# Nanobody recognition of a helix-and-strand surface on a bacterial FAS1-like dehydratase domain

## The starting interface

The target was a FAS1-like dehydratase domain-containing protein from Bacteria, and the binder was a nanobody. Nothing here was measured in a laboratory: the structures are computed, and each effect was called from how a structure prediction model rated the interface. Residues are numbered sequentially along each chain, not by an antibody scheme.

Target sequence: MSDADVAAKPVGLFDRSTKGLALPTVSVEVERGRIRFFAKALGESDPIHSDIAAAHAAGYPDLPAPPSFFMAIEAMADEERARLGQPSLVALLKCDFRRLLHGDESYAYHGLVFAGDALQLDTRIIDFYEKKGGLMEFVTIESSVSHAERGTLITATRTLLHRLG

Starting nanobody sequence: EVQLVESGGGQVETGGSLRLSCQASGSVSLIFLMAWFRQRPGKEREFVATIMSSDGSTTYGSSVKGRFTISRDNAKSTVYLQMNSLKPEDTAVYYCYALLFFFSSWGQGTQVTVSS

The predicted pose of the binder on its target:
């Protein structure tokens, strides 16, 4: 597609020069309180997520995190990035919060997360694309959560988009 | 990012009522849920109530269920916590919280004091 062919579409806002950029690895420690909060906030009633005796009886070493706990890990990692003076993902992408929307999500779970885990979060900006004749621009973001001894526990692929029309 | 401003705290007698407000500004369209937490003297911060952005469904901590109600006004980007039948053990700093897909935000907190 030539530059002349794209002249009619809206100007994109994402910083596309960040394609392929990996954010610095961030380490977080999973606290029982975070697991208990997240389970309660999402309406998870299973006592394995809040009662240590129930978790032990189910064969777990500590409270297992509920599904979708990746969001809590990411929030903790963002807090740590800010403490370290590192730029946030949204700052690197030059997101415009007036136009920014959340797109598709895909998660693969390779193992459970438990209270007491020390985890590493790695995030990479994968690619940019457009839909609706350039009225919507997308960025694909890939993340992984790993444990030093148990390896990769969660992989996530998510999109953010700007509505440019 | 999202900024959260709480208001409505104060002193009230046992059995009384109080309504907290939390106004959100900034990238409010990215908010996945909003919640109230509280920190009682000498205790860790604990969950009080949530409201989901998608469908408005709510969840409550066991100690407040039936007494507290979380609600929202989308036109004002504001979430409320109606606190009824207040007890001295409800004395705490109450925090508004927003969880987004890539980060979270906390309010500064508002003091609620329930006197005997």
């Amino acid at each position: 597609m030539s530059d002349a062919d794209v002249a009619a579409k809206p100007v994109g806002l994402f910083d596309r020069s960040t394609k392929g950029l990996a954010l610095p690895t961030v380490s977080v420690e999973v606290e029982r309180g975070r697991i208990r909060f997240f389970a309660k906030a999402l309406g998870e009633s299973d006592p394995i997520h809040s009662d240590i005796a129930a978790a032990h009886a189910a064969g777990y070493p500590d409270l297992p995190a509920p599904p979708s706990f990746f969001m809590a890990i990411e929030a903790m990692a963002d807090e740590e990035r800010a403490r370290l003076g590192q730029p946030s993902l949204v700052a690197l992408l030059k997101c415009d919060f007036r136009r920014l929307l959340h797109g598709d999500e895909s998660y693969a779970y390779h193992g459970l997360v438990f209270a007491g885990d020390a985890l590493q979060l790695d995030t990479r900006i994968i690619d940019f694309y457009e839909k609706k004749g350039g009225l919507m621009e997308f960025v694909t973001i890939e993340s992984s959560v790993s444990h030093a001894e148990r390896g990769t526990l969660i992989t996530a692929t998510r999109t953010l988009l700007h509505r440019l029309g | 990012e999202v900024q959260l401003v709480e208001s409505g705290g104060g002193q009230v007698e046992t059995g009384g009522s109080l309504r907290l407000s939390c106004q959100a500004s900034g990238s409010v369209s990215l908010i996945f849920l909003m919640a109230w937490f509280r920190q009682r003297p000498g205790k860790e911060r604990e969950f009080v109530a949530t409201i989901m952005s998608s469908d408005g469904s709510t969840t409550y901590g066991s100690s407040v269920k039936g007494r507290f109600t979380i609600s929202r006004d989308n036109a004002k980007s504001t979430v409320y916590l109606q606190m009824n039948s207040l007890k001295p053990e409800d004395t705490a700093v109450y925090y508004c919280y927003a969880l987004l897909f890539f980060f979270s935000s906390w309010g500064q907190g508002t003091q609620v004091t329930v006197s005997s």

The starting nanobody was modelled across target helices and neighboring strands, using all three CDR loops and part of its framework. In CDR1, Leu30 packed on target Leu100 and Leu101, Phe32 lay against target Leu42 and Met71, and the Ser29 side chain hydrogen-bonded to the backbone of target Leu100. Binder Phe37 and Phe47, both framework residues, met target Phe37, and CDR2 Thr50 contacted target Ala41. CDR3 supplied a largely aromatic stretch, from Tyr97 to Phe103, followed by Ser104, which hydrogen-bonded to target Glu79. This design was the first baseline.

## The CDR3 loop

The first step was Phe102Leu in CDR3. By the model's ranking, it appeared to compromise predicted binding, and the baseline stayed. Phe102 had packed on target Glu74, Leu89, Ile141, Arg158 and Leu160. The variant had no reliably predicted placement, so its new contacts cannot be read. Leucine is greasy but lacks an aromatic ring, which may be why it did not substitute well.

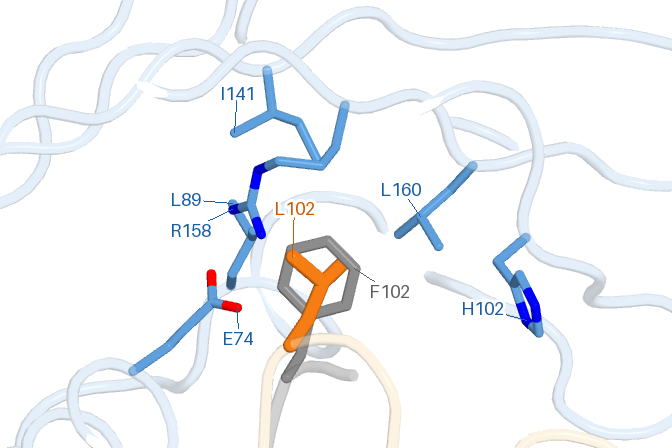
Close-up of Phe102Leu, with the old side chain in gray, the new one in orange and target residues Glu74, Leu89, His102, Ile141, Arg158 and Leu160 in blue. The close-ups each come from a single predicted structure, whose polar contacts are dashed; the text counts only contacts that most of the models share.

The next step, Phe102Gly, changed the same position. On our reading it was a loss for predicted binding, so the baseline was kept. Glycine has no side chain with which to replace the phenylalanine's broad contacts, a likely reason for the result. Again, the model offered no dependable arrangement of the variant.

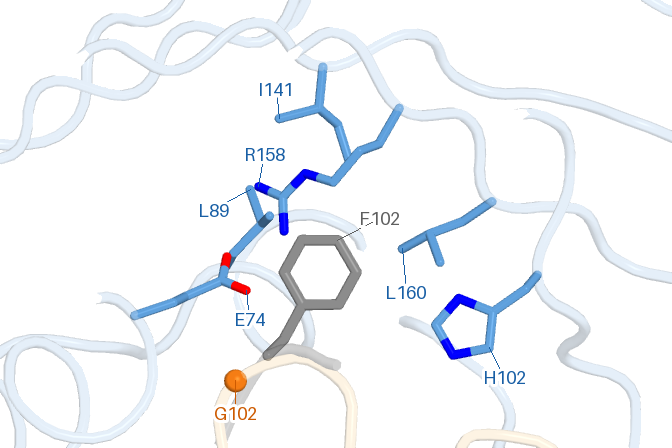
Close-up of Phe102Gly with target residues Glu74, Leu89, His102, Ile141, Arg158 and Leu160.

Phe101His altered the neighboring CDR3 residue. It was predicted to be neutral for binding and was not carried forward. Phe101 had packed on target Met71 and His102, and His101 packed on the same two residues. Histidine is also a flat, aromatic side chain, which probably helped it keep these contacts.

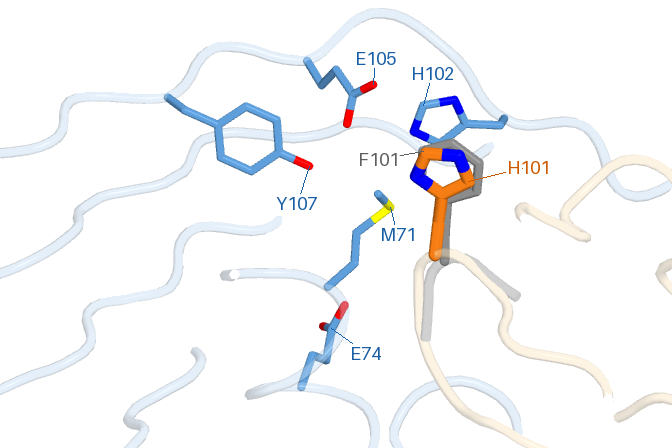
Close-up of Phe101His with target residues Met71, Glu74, His102, Glu105 and Tyr107.

Tyr97Trp + Ser104Arg changed both ends of the CDR3 contact stretch. The variant was scored against the baseline, and its predicted binding was judged worse; the baseline stayed. Tyr97 had packed on target Phe37, while Ser104 had hydrogen-bonded to target Glu79. No trustworthy pose emerged for the pair, so the contacts do not explain the loss, and it cannot be assigned to either substitution.

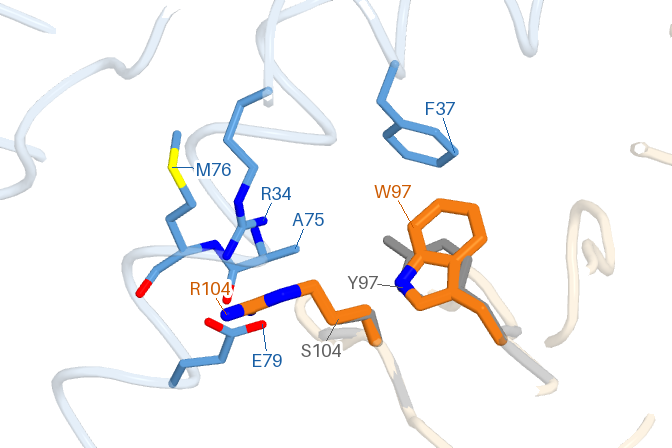
Close-up of Tyr97Trp + Ser104Arg, laid onto the earlier design's pose, with target residues Arg34, Phe37, Ala75, Met76 and Glu79.

Leu99Ala shortened a CDR3 side chain that had packed on target Phe38 and Met71. In the model's ranking it appeared to compromise predicted binding, and the baseline was unchanged. Alanine is much smaller than leucine and probably filled this greasy site less well, although the variant's own placement was too uncertain to confirm that.

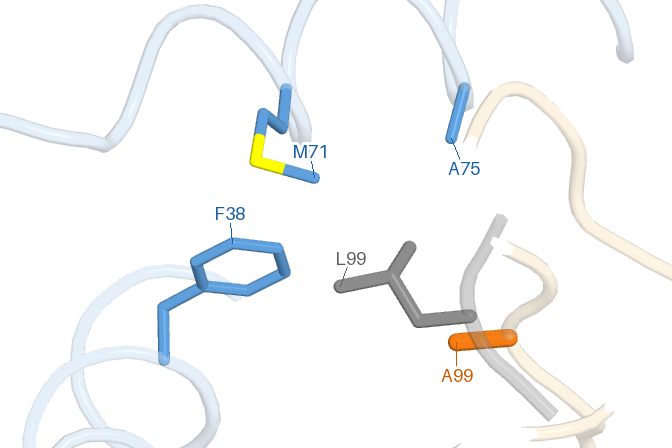
Close-up of Leu99Ala with target residues Phe38, Met71 and Ala75.

## The CDR1 loop

Gly26Ile added a side chain in CDR1. On our reading it was a large gain for predicted binding, and it became the new baseline. Gly26 had made no steady target contact, whereas Ile26 packed on target Phe97, as did framework Val2. Ser27 lost its contact with Phe97, and Ser104 lost its hydrogen bond to Glu79. The added greasy surface against an aromatic residue plausibly outweighed those losses.

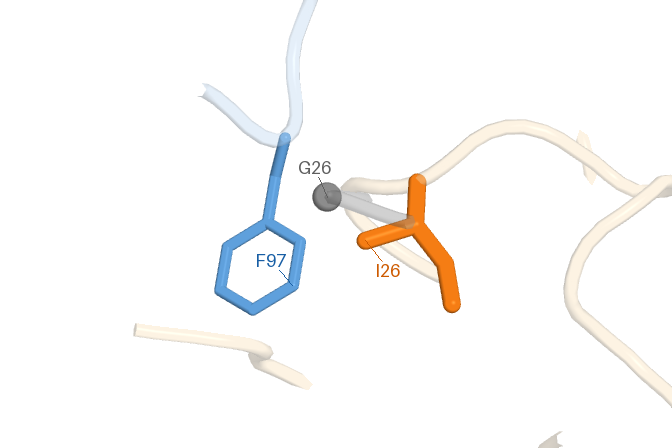
Close-up of Gly26Ile, with the old binder laid onto the new pose, and target residue Phe97.

Phe32Asp, also in CDR1, was tried on that baseline. It was predicted to be strongly unfavorable for binding and was dropped. Phe32 had packed on target Leu42 and Met71; Asp32 made only a marginal contact with target His102. Leu30 also lost its packing on target Leu100, Leu101 and His102. A small, charged side chain is likely a poor replacement for a large aromatic one beside greasy residues. New contacts from Ala35, Tyr60 and Leu100 of the binder did not rescue the variant.

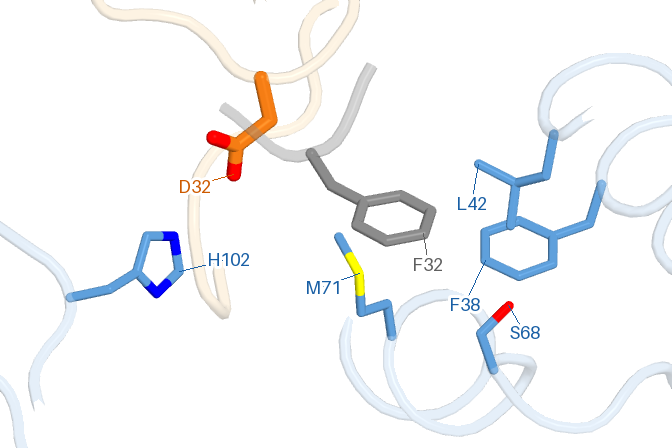
Close-up of Phe32Asp with target residues Phe38, Leu42, Ser68, Met71 and His102.

## CDR3 positions 99 to 104

Leu99Ile exchanged one greasy side chain for another of equal size but different branching. The variant was scored against the baseline, and its predicted binding was judged far better, so it was carried forward. Leu99 had by then only grazed target Phe38, Met71 and Ala75, whereas Ile99 packed on all three. Ser104 also regained its hydrogen bond to target Glu79 and packed on Ala75. Isoleucine's shape may simply suit this site better.

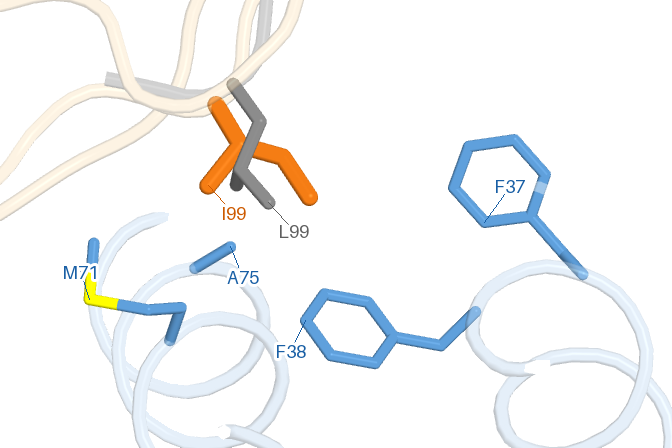
Close-up of Leu99Ile with target residues Phe37, Phe38, Met71 and Ala75.

Phe102Ala returned to the aromatic position. By the model's ranking, it appeared to compromise predicted binding severely, and the baseline held. Phe102 had packed on target Glu74, Leu89, Ile141, Arg158 and Leu160, with a hydrogen bond from its backbone to Glu74. Alanine is probably too small to cover that surface, but the variant's contacts could not be modelled with confidence.

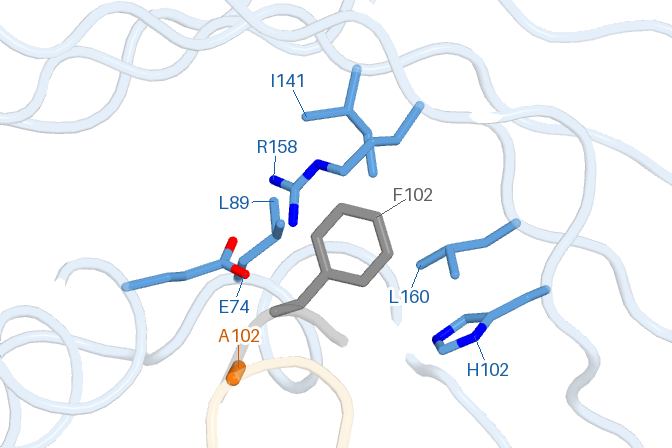
Close-up of Phe102Ala with target residues Glu74, Leu89, His102, Ile141, Arg158 and Leu160.

Phe101Arg put a positive charge at the adjacent position. On our reading it was a non-event for predicted binding, and the baseline stayed. Arg101 still packed on target Met71 and His102, and it exchanged packing on target Glu105 for a salt bridge with that residue. The opposite charges may have compensated for the lost aromatic ring.

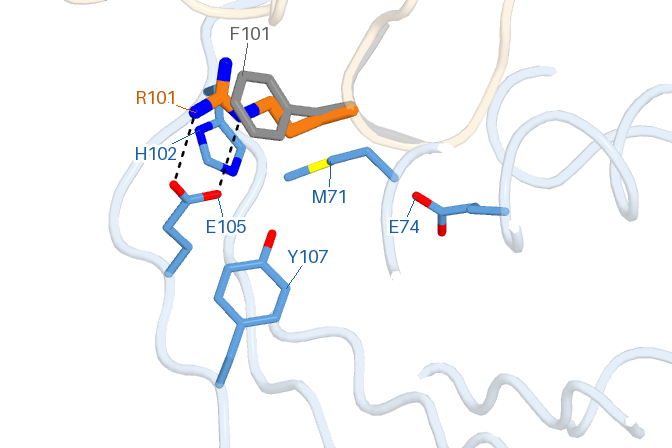
Close-up of Phe101Arg with target residues Met71, Glu74, His102, Glu105 and Tyr107.

Phe102Leu was then repeated on the current baseline. It was predicted to be strongly unfavorable for binding and was not kept. This time the contacts were visible: Leu102 still packed on target Glu74, Leu89, Ile141 and Leu160, and added Val90, but lost Arg158 and the backbone hydrogen bond to Glu74. Losing the aromatic ring remains a plausible cause, since much of the greasy contact survived.

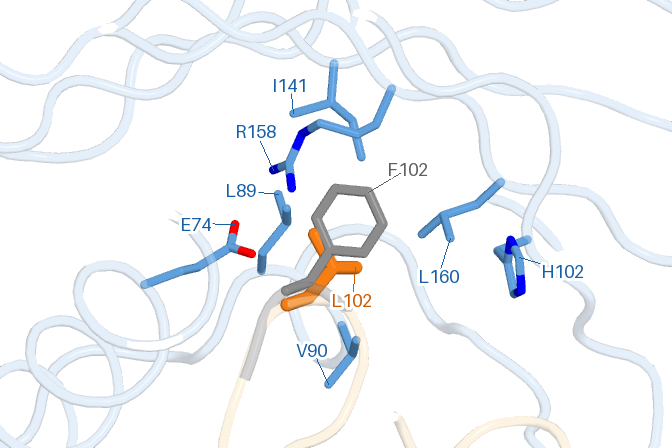
Close-up of Phe102Leu on the later baseline with target residues Glu74, Leu89, Val90, His102, Ile141, Arg158 and Leu160.

Ser104Gly removed the side chain at the end of the contact stretch. The variant was scored against the baseline, and its predicted binding was judged far worse; the baseline stayed. Ser104 had packed on target Ala75 and hydrogen-bonded to Glu79, while Gly104 made only slight contact with Ala75 and Asp78. Glycine has no side chain to replace that hydrogen bond, the likeliest reason for the loss.

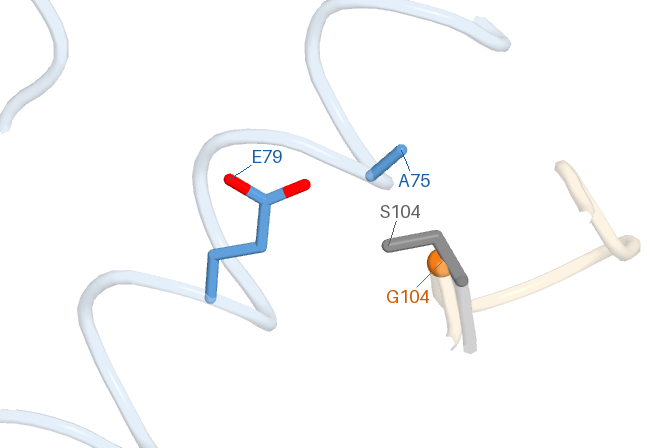
Close-up of Ser104Gly with target residues Ala75 and Glu79.

Ile99Leu + Ser104Asp changed two CDR3 positions together. By the model's ranking, the pair appeared to compromise predicted binding severely, and neither substitution was retained. Leu99 kept target Phe38 and Met71 but lost Ala75. Asp104 formed a salt bridge with target Arg34, yet placed its negative charge close to that of Glu79. That repulsion may have contributed, but the two effects cannot be separated.

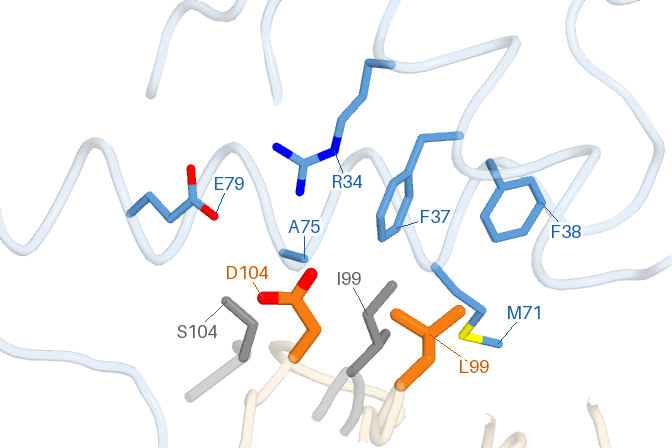
Close-up of Ile99Leu + Ser104Asp with target residues Arg34, Phe37, Phe38, Met71, Ala75 and Glu79.

## CDR2 and the CDR3 tip

Thr50Val + Phe103Gly joined a CDR2 change to one in CDR3. On our reading the pair was a gain for predicted binding, and both substitutions entered the baseline. Val50 kept Thr50's packing on target Phe37 and Ala41. Gly103 gave up Phe103's packing on target Asp78, Val90 and Phe97, while Phe102 gained contact with Val90 and the Phe101 backbone hydrogen-bonded to Arg158. These rearrangements may have offset the lost contacts, but neither substitution can be credited alone.

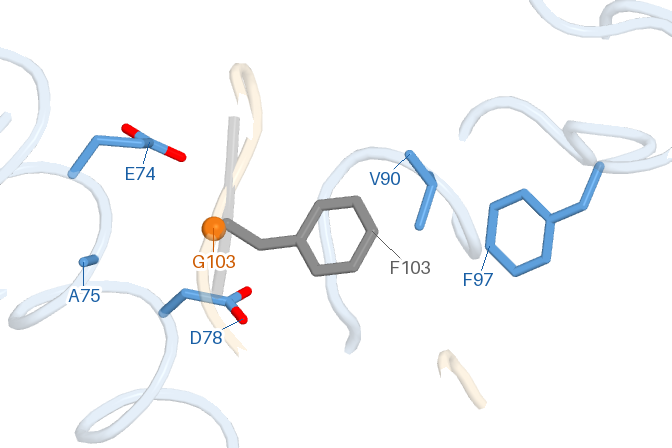
Close-up of Phe103Gly with target residues Glu74, Ala75, Asp78, Val90 and Phe97.

Phe101Val tested a smaller greasy side chain. It was predicted to be neutral for binding, and the baseline was unchanged. Val101 kept its packing on target Met71 and His102 and its backbone hydrogen bond to Arg158, but lost Glu105. The retained contacts probably account for the small effect.

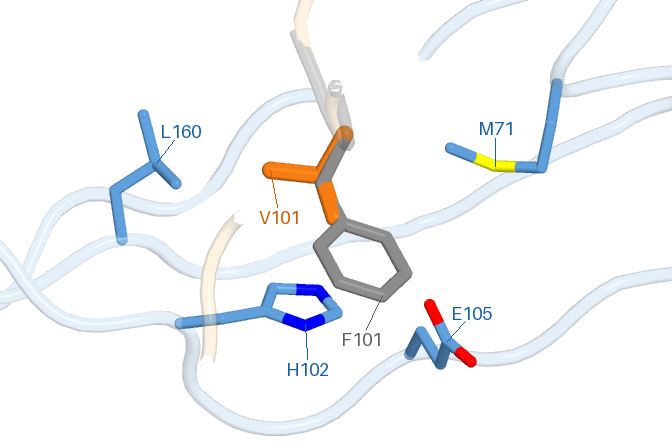
Close-up of Phe101Val with target residues Met71, His102, Glu105 and Leu160.

Gly103Asp introduced a negative charge at the CDR3 tip. The variant was scored against the baseline, and its predicted binding was judged worse, so Gly103 remained. Asp103 sat near target Asp78, and Ser104 lost its hydrogen bond to Glu79. Repulsion between like charges is a reasonable explanation.

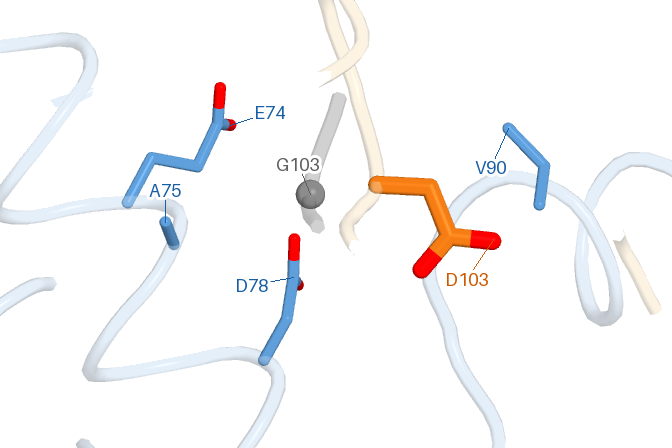
Close-up of Gly103Asp with target residues Glu74, Ala75, Asp78 and Val90.

## The best design and what the target favors

The best design was the baseline set by Thr50Val + Phe103Gly, which also carried Gly26Ile and Leu99Ile. Its predicted binding was far better than the starting design's, and its interface was modelled with confidence.

Best nanobody sequence: EVQLVESGGGQVETGGSLRLSCQASISVSLIFLMAWFRQRPGKEREFVAVIMSSDGSTTYGSSVKGRFTISRDNAKSTVYLQMNSLKPEDTAVYYCYAILFFGSSWGQGTQVTVSS

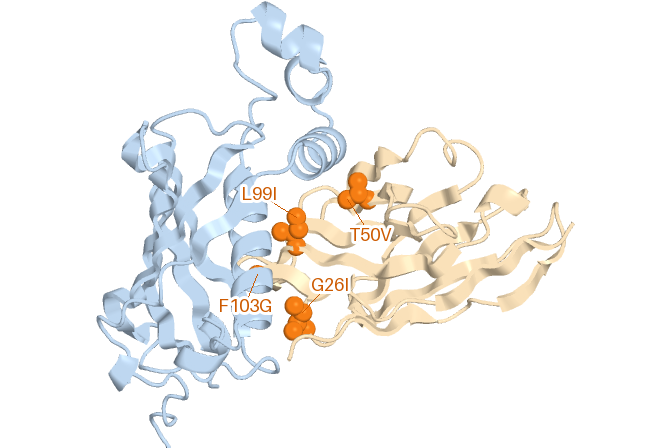
The whole final complex, with the target in pale blue, the binder in pale orange and the side chains that differ from the start as orange spheres.

The predictions favor a binder that lays greasy and aromatic side chains over the target's helix surface and places a small polar group beside its acidic edge. In CDR1, they favor isoleucine at 26, against target Phe97, and phenylalanine at 32, near Phe38 and Met71; aspartate at 32 should be avoided.

In CDR3, position 99 calls for a greasy side chain that fills the site by Phe38, Met71 and Ala75. Isoleucine was favored over leucine, and alanine fell short even of leucine. Position 102 favors phenylalanine: leucine, alanine and glycine all lost, though none was retested after Thr50Val + Phe103Gly. Position 101 is permissive, as histidine, arginine and valine all kept contact with Met71 and His102 at little predicted cost.

Near target Asp78 and Glu79, added negative charge looks unwise. Aspartate at 103 was unfavorable, and aspartate at 104 lost in combination with Ile99Leu. Serine is the favored residue at 104, where glycine alone was costly; arginine there was tried only with Tyr97Trp, leaving both unresolved. Valine at 50 and glycine at 103 are favored as a pair, with their separate contributions unknown. Whether any of these designs binds in reality remains untested.